Side-chain replacements in a nanobody against a 4-fold beta flower protein

The target was a 4-fold beta flower domain-containing protein from Bacteroidota. Its binding site comprised a largely hydrophobic helix near the C-terminus and the polar, charged loops around it.

Target sequence: MKLCLTLMMMFAFSITEAQEISLFNTNGKAVAYIDTVDKDLTIYLWSGKPVAFISGEDVYGFNGKHLGWYAKGIVRDHKGDQVGVTKKATNMYTEYEPYKSSKQYKPYKGHKEYAPYKPYWSTSWSDTDLKIFLLQGTND

Starting nanobody: QVQLVESGGGLVQVGGSLRLSCVVSGSNFALSAVGWYRQAPGKRREMVADILSRRSIKYAGSVKGRFTISRDNAKKTSYLQMNNVKPEDTGVYYCRLLSEDVYWGQGTQVTVSS

Modelled complex:
């Protein structure tokens, strides 16, 4: 009885912490999210399209292309510029988040590229929008 | 309905130049990435150039310094300027539009002759 109640509380606590973390573009619009329950840490567009996964700090497309890095709530491109941020990692105004579409089926992972060395990380934003940046990982 | 129509292919001498065009209809061209890919007979299709944003343009190593991708959003057109062409540049060149979906043109043949 007490063990089942403790297990339910631990399970409920895990469920409430295991969630979808929104990623915002330079305009404060929710474009994508990280599924923290998924062992791949899959990144989905708001449309439900799976576009990337996170391995350590590396962000890969499902085509195996190395896209950039995710660290301390910031997605960065190969120049070290910000391309996406979590709400916790930014002071900018973030727009209201609409309802997400249902997740689409994940493709098989391609062979990962060799990760390049990290550049100096900047406070500047990339001029490539987060959606287009992530879509690089969906082409073959 | 999205359509991509390539033109400007043909026969070109080694060391010569050729300009390919891709006219896009039925999409928000300005909010899409555009690229050029090529396929030689018996080989896999390979990226030649991608333009993701004004400051994010990628080239295959084999064409860097010789080819230039550009776009005209008002005309919904992408261009591939091919300079100093080599025999290995022979193939069918495809325009690619990247949005939530990927769209391809039917391709235009480029043949480099000596």
């Amino acid at each position: 009885m007490k063990l089942c109640l403790t297990l339910m509380m631990m399970f409920a606590f895990s469920i409430t912490e295991a969630q979808e973390i929104s990623l915002f573009n330079t305009n404060g619009k929710a474009v994508a999210y990280i599924d923290t329950v998924d062992k791949d840490l899959t990144i989905y567009l708001w449309s439900g399209k799976p576009v990337a996964f996170i391995s350590g700090e590396d962000v890969y497309g499902f085509n195996g292309k190395h896209l950039g890095w995710y660290a301390k709530g910031i997605v960065r491109d190969h120049k070290g510029d910000q391309v996406g941020v979590t709400k916790k990692a930014t002071n900018m105004y973030t727009e209201y988040e609409p309802y997400k579409s249902s997740k689409q089926y994940k493709p098989y992972k391609g062979h990962k590229e060799y990760a390049p060395y990290k550049p100096y990380w900047s406070t500047s934003w990339s001029d490539t929008d987060l959606k287009i940046f992530l879509l690089q990982g969906t082409n073959d | 309905q999205v359509q991509l129509v390539e033109s400007g292919g043909g026969l070109v001498q080694v060391g010569g130049s050729l300009r390919l065009s891709c006219v896009v209809s039925g999409s928000n061209f300005a909010l899409s990435a555009v690229g050029w890919y090529r396929q030689a007979p018996g080989k896999r299709r390979e990226m030649v150039a991608d333009i993701l944003s004004r400051r994010s343009i990628k080239y295959a190593g084999s064409v860097k310094g010789r080819f230039t991708i550009s776009r005209d959003n008002a005309k919904k057109t992408s261009y591939l300027q091919m300079n100093n062409v080599k025999p290995e540049d022979t193939g069918v060149y495809y325009c690619r539009l990247l949005s939530e979906d990927v769209y391809w043109g039917q391709g235009t043949q480029v043949t480099v002759s000596s």

Residues are numbered sequentially along each chain, not by an antibody scheme. All structures and effects on binding described here came from computation rather than measurement.

At the start, the nanobody's CDR2 loop lay against target Lys79, Asp127, Thr128, Ile132 and Gln136. In CDR3, Leu98 rested on target Leu135, and Glu100 formed a salt bridge with target Lys131. Each design was built from and compared with the template, meaning the best sequence up to that point.

1. Ser53Thr replaced a CDR2 serine that hydrogen-bonded to target Asp127 and Thr128. Predicted affinity fell sharply, and no reliable pose emerged. Threonine keeps the hydroxyl but branches next to the backbone, so its extra methyl may have crowded the contact or strained the loop.

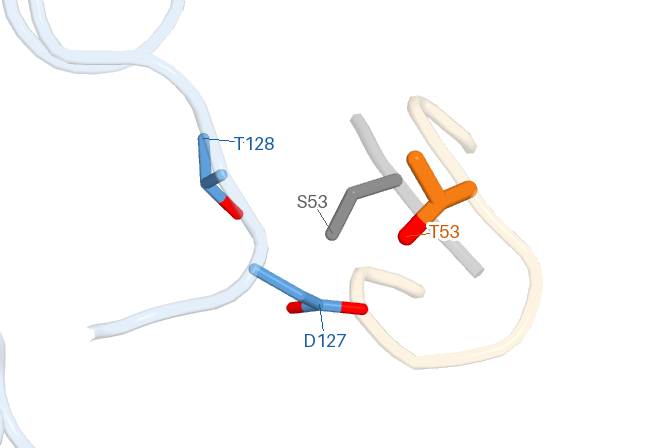
Ser53Thr is shown beside target Asp127 and Thr128, with the old side chain gray, the new one orange and target residues blue. Here and below, any dashes link polar atoms that lie close in one sampled model; the description keeps to bonds found in a majority of the models.

2. Leu52Phe and Ser56Val changed two CDR2 residues: Leu52 lay against target Ile132 and Gln136, while Ser56 only grazed Asp127 and Thr128. The modelled interaction got much weaker, and the nanobody's placement became uncertain. An aromatic ring may have been too bulky beside the helix, though the valine could also have been responsible.

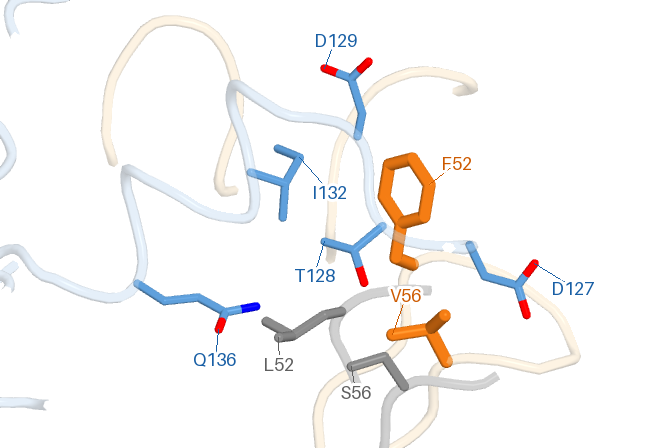
Leu52Phe and Ser56Val appear with target Asp127, Thr128, Ile132 and Gln136.

3. Arg55Met altered a CDR2 residue that leaned on target Asp127 and made backbone hydrogen bonds to Lys79 and Asp127. This was predicted to diminish binding greatly, and it left no dependable pose. Methionine is long but neutral, so losing a positive charge near the aspartate may have mattered.

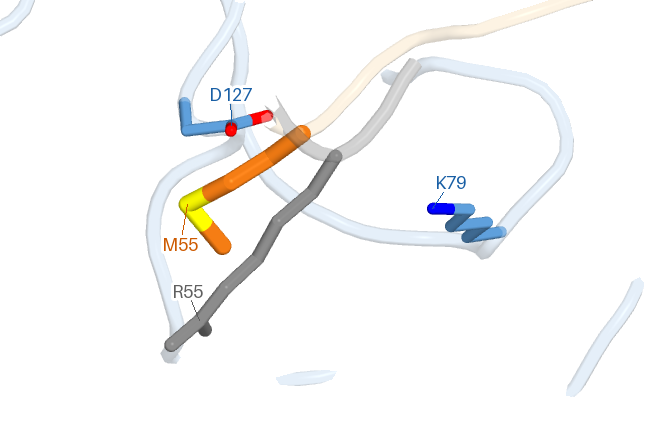
Arg55Met is drawn with target Lys79 and Asp127.

4. Ser53Leu removed the hydroxyl beside target Asp127 and Thr128, and Arg96Gln changed a CDR3 residue with no consistent target contact. Together they were expected to reduce affinity substantially. With no trustworthy pose, the contacts could not show which replacement did the damage.

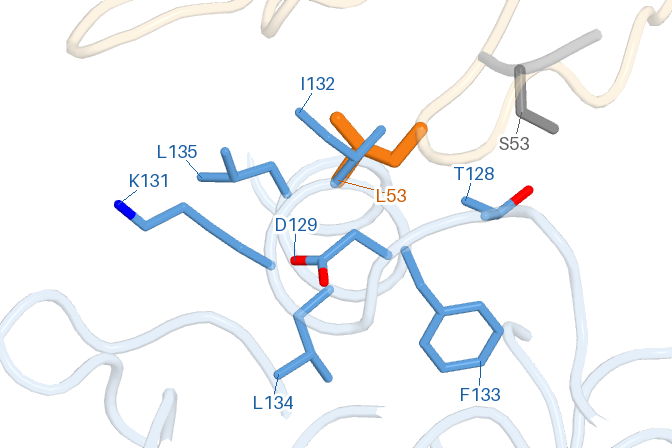
Ser53Leu is shown near target Thr128, Asp129 and Lys131 through Leu135.

5. Leu52Lys and Ser53His replaced the leucine on target Ile132 and Gln136 and the serine bonded to Asp127 and Thr128. Predicted affinity fell far below the template's, and the complex could not be modelled reliably. Putting a charge against isoleucine may have been costly, as may fitting a ring where serine had been.

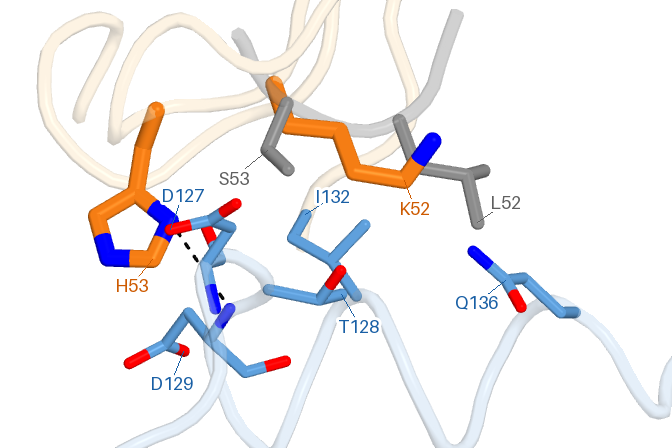
Leu52Lys and Ser53His appear beside target Asp127, Thr128, Ile132 and Gln136.

6. Leu98Phe enlarged the CDR3 side chain resting on target Leu135. The modelled interaction got far weaker, with no convincing pose. Both side chains are hydrophobic, which suggests that size and shape mattered against this helix.

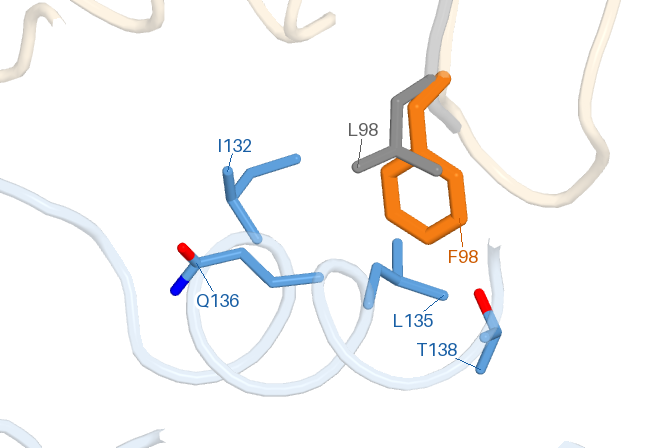
Leu98Phe is drawn with target Ile132, Leu135, Gln136 and Thr138.

7. Arg54Pro replaced a CDR2 arginine that only brushed target Asp127. It was predicted to boost binding greatly, and this design became the template. Proline touched Asp127 just as lightly, so direct contacts did not explain the gain. Its ring restricts the backbone and may have held CDR2 in a shape suited to the site.

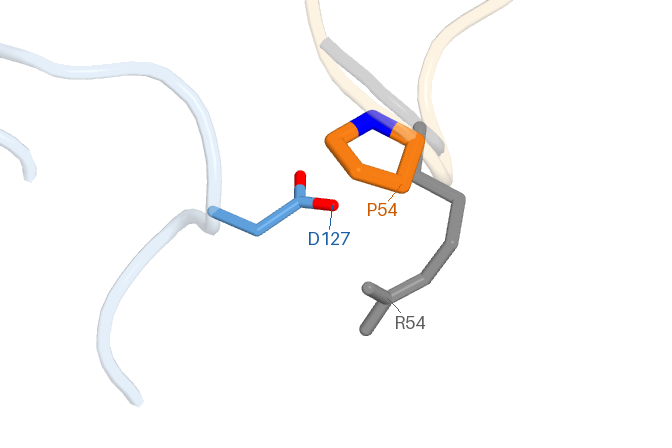
Arg54Pro is shown next to target Asp127.

8. Lys58Arg changed a CDR2 residue in marginal contact with target Gln136, while Leu98Asp changed one that now sat against Ile132, Leu135 and Gln136. Predicted affinity fell steeply. The nanobody took a different pose, in which Asp98 formed a salt bridge with target Lys72 and Arg58 had no lasting contact. A carboxylate probably suited the hydrophobic helix poorly, although it was not tested alone.

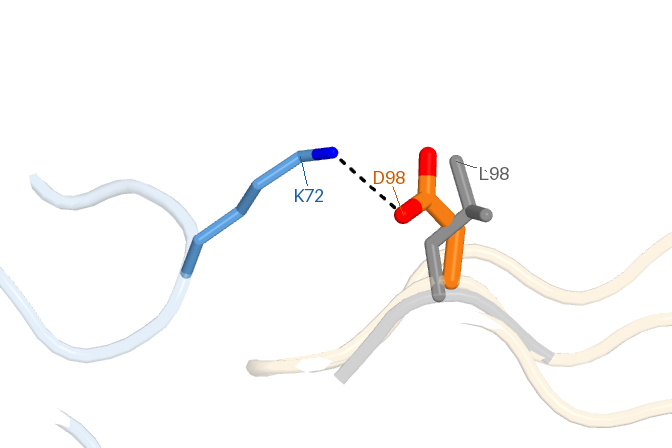
Leu98Asp appears with target Lys72.

9. Leu31Lys replaced a CDR1 residue that grazed target Ile132, and Ser53Leu again replaced the serine bonded to Asp127 and Thr128. The modelled interaction got stronger, and both replacements joined Pro54 in the template. The pose shifted: Leu53 lay on target Thr128 and made a backbone hydrogen bond to Gln136, while Lys31 only skimmed Asp127 and Ile132. Nanobody Ala33 gained contact with target Gln136, Tyr37 with target Asn139, and Asp50 with target Lys65 through a salt bridge. In exchange, Arg55 let go of target Asp127, and Leu98 of target Ile132. The benefit probably came from this rearrangement and could not be assigned to either replacement alone.

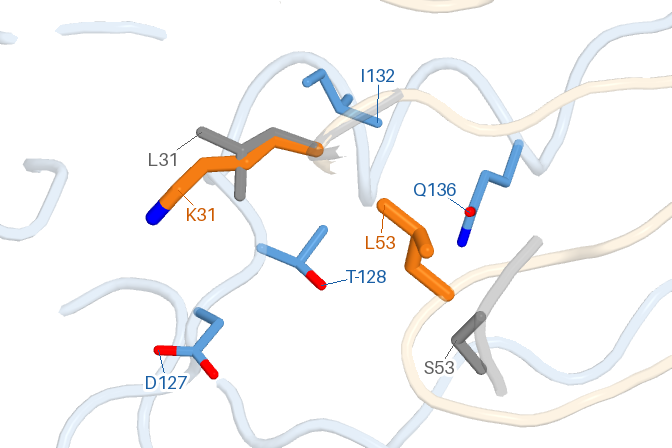
Ser53Leu and Leu31Lys are drawn with target Asp127, Thr128, Ile132 and Gln136.

10. Asp50Gln neutralized the CDR2 partner of target Lys65, and Pro54Asp replaced the proline, which now rested on target Asp77 and Lys79. The pair was expected to reduce affinity greatly. Neither new residue kept a steady contact. Nanobody Ala33 and Leu52 lost packing, although Leu53 and Leu98 gained some, and Lys58 came near the like-charged target Lys65. Losing the salt bridge, the rigid proline or both may have unsettled CDR2.

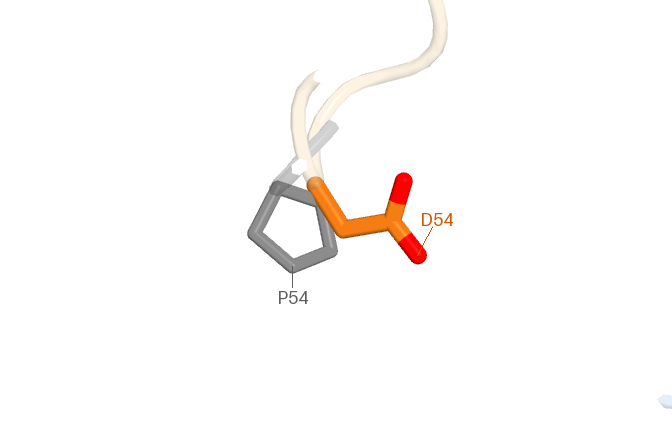
Pro54Asp is shown with no target residue close enough to draw.

11. Leu53Met exchanged the leucine that lay on target Thr128 and bonded through its backbone to Gln136. Predicted affinity fell by a wide margin. Methionine still touched Thr128, but the hydrogen bond was gone. Its flexible, unbranched chain may have positioned the backbone less well than leucine did.

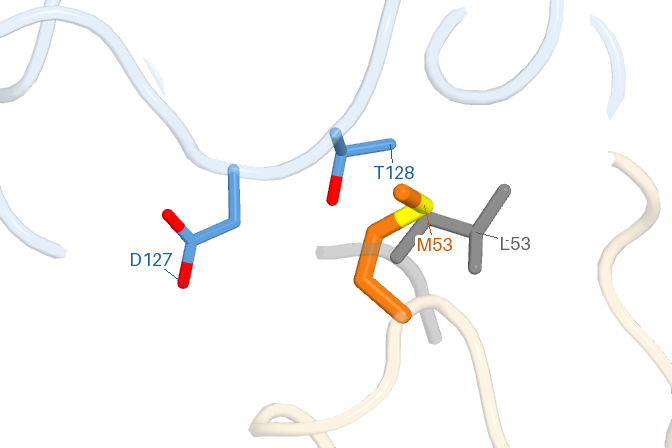
Leu53Met appears beside target Asp127 and Thr128.

12. Arg96Ser shortened a CDR3 residue that, in this template, lay along target Asn139 and hydrogen-bonded to Thr138 and the backbones of Thr138 and Asp140. The replacement was predicted to diminish binding severely, and no reliable pose remained. Serine probably lacked the reach and the multiple hydrogen-bond donors needed to hold the target's C-terminal tail.

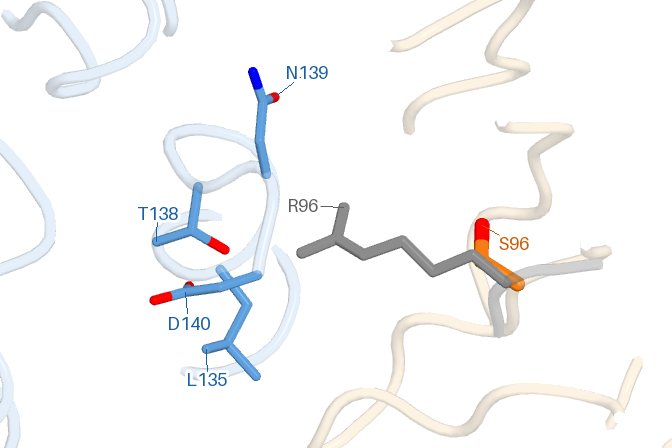
Arg96Ser is drawn with target Leu135, Thr138, Asn139 and Asp140.

13. Leu52Ser and Leu53Glu replaced neighboring leucines, the first against target Lys65 and Gln136, the second on Thr128 with a backbone bond to Gln136. The modelled interaction got much weaker, and the pose was unresolved. Making both residues polar likely removed useful nonpolar surface, though their separate effects were unknown.

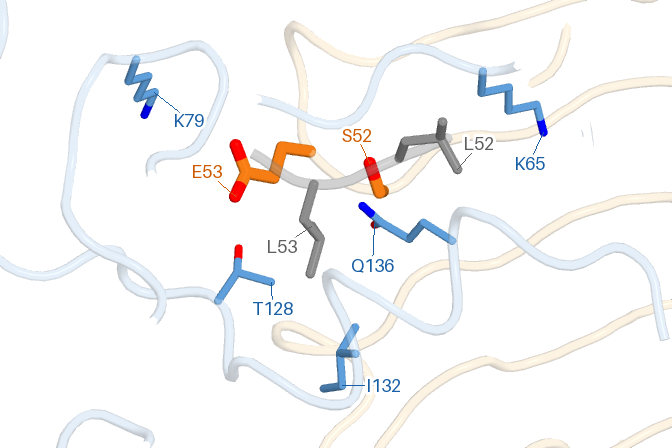
Leu52Ser and Leu53Glu appear with target Lys65, Lys79, Thr128, Ile132 and Gln136.

14. Leu52Asn put an amide of similar size in place of the leucine against target Lys65 and Gln136. This was expected to reduce affinity sharply. Asn52 kept the Gln136 contact but lost Lys65, suggesting that leucine better matched the hydrocarbon stem of that lysine.

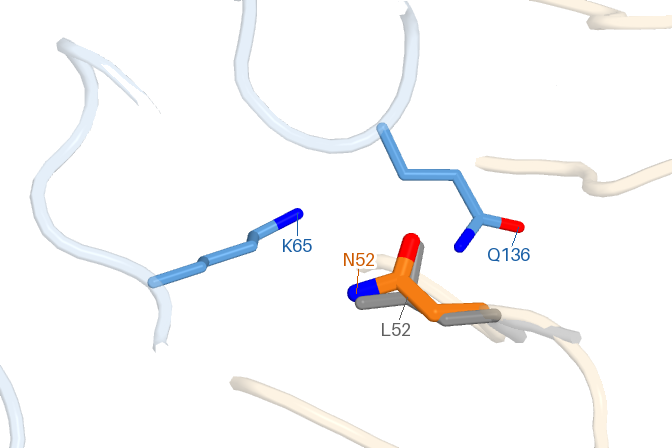
Leu52Asn is shown with target Lys65 and Gln136.

15. Leu53Ser and Pro54Arg restored two starting residues, removing the leucine on target Thr128 and the proline on Asp77 and Lys79. Predicted affinity fell heavily, and the nanobody could not be placed with confidence. Only Lys31 still differed from the start, so it apparently could not sustain the shifted interface without the CDR2 pair.

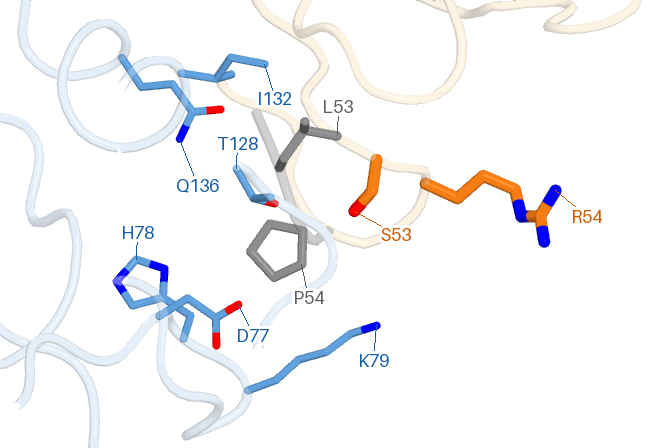
Leu53Ser and Pro54Arg are drawn with target Asp77, His78, Lys79, Thr128, Ile132 and Gln136.

The best overall was design 9, which carried Leu31Lys, Ser53Leu and Arg54Pro. Its predicted affinity was far above that of the starting nanobody, and its interface was modelled with confidence.

Final nanobody: QVQLVESGGGLVQVGGSLRLSCVVSGSNFAKSAVGWYRQAPGKRREMVADILLPRSIKYAGSVKGRFTISRDNAKKTSYLQMNNVKPEDTGVYYCRLLSEDVYWGQGTQVTVSS

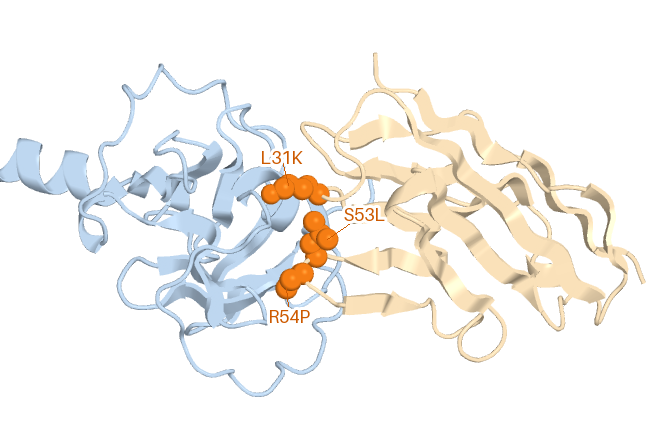
The whole final complex is shown with the target pale blue, the nanobody pale orange and the side chains that differ from the start as orange spheres.

Against this target, the predictions favored a nonpolar stretch in CDR2: leucine at 52 against target Lys65 and Gln136, leucine at 53 on target Thr128, and proline at 54 on target Asp77 and Lys79. Leu53 was favored in the company of Pro54 and Lys31, so it may not transfer alone. Complementary charges flanked this stretch, with Asp50 paired to target Lys65 and Lys58 to target Glu113.

Along the target helix, the favored design placed Ala33, Leu98 and Val102 against Leu135 or Gln136, while the backbone of Glu100 bonded to target Lys131. The target's tail was held by a long hydrogen-bond donor, Arg96, and by two framework aromatics, Tyr37 on target Asn139 and Trp104 on target Asp140. Of this group, only positions 96 and 98 were varied.

The predictions argued against a polar residue at 52, an aromatic at 98, a short side chain at 96 and methionine at 53, as well as threonine at 53 or methionine at 55 in the starting pose. Acidic residues at 53, 54 and 98 also fared poorly, though always alongside a second replacement. Even conservative exchanges were costly in the models, so side-chain shape appeared to matter as well as chemical class.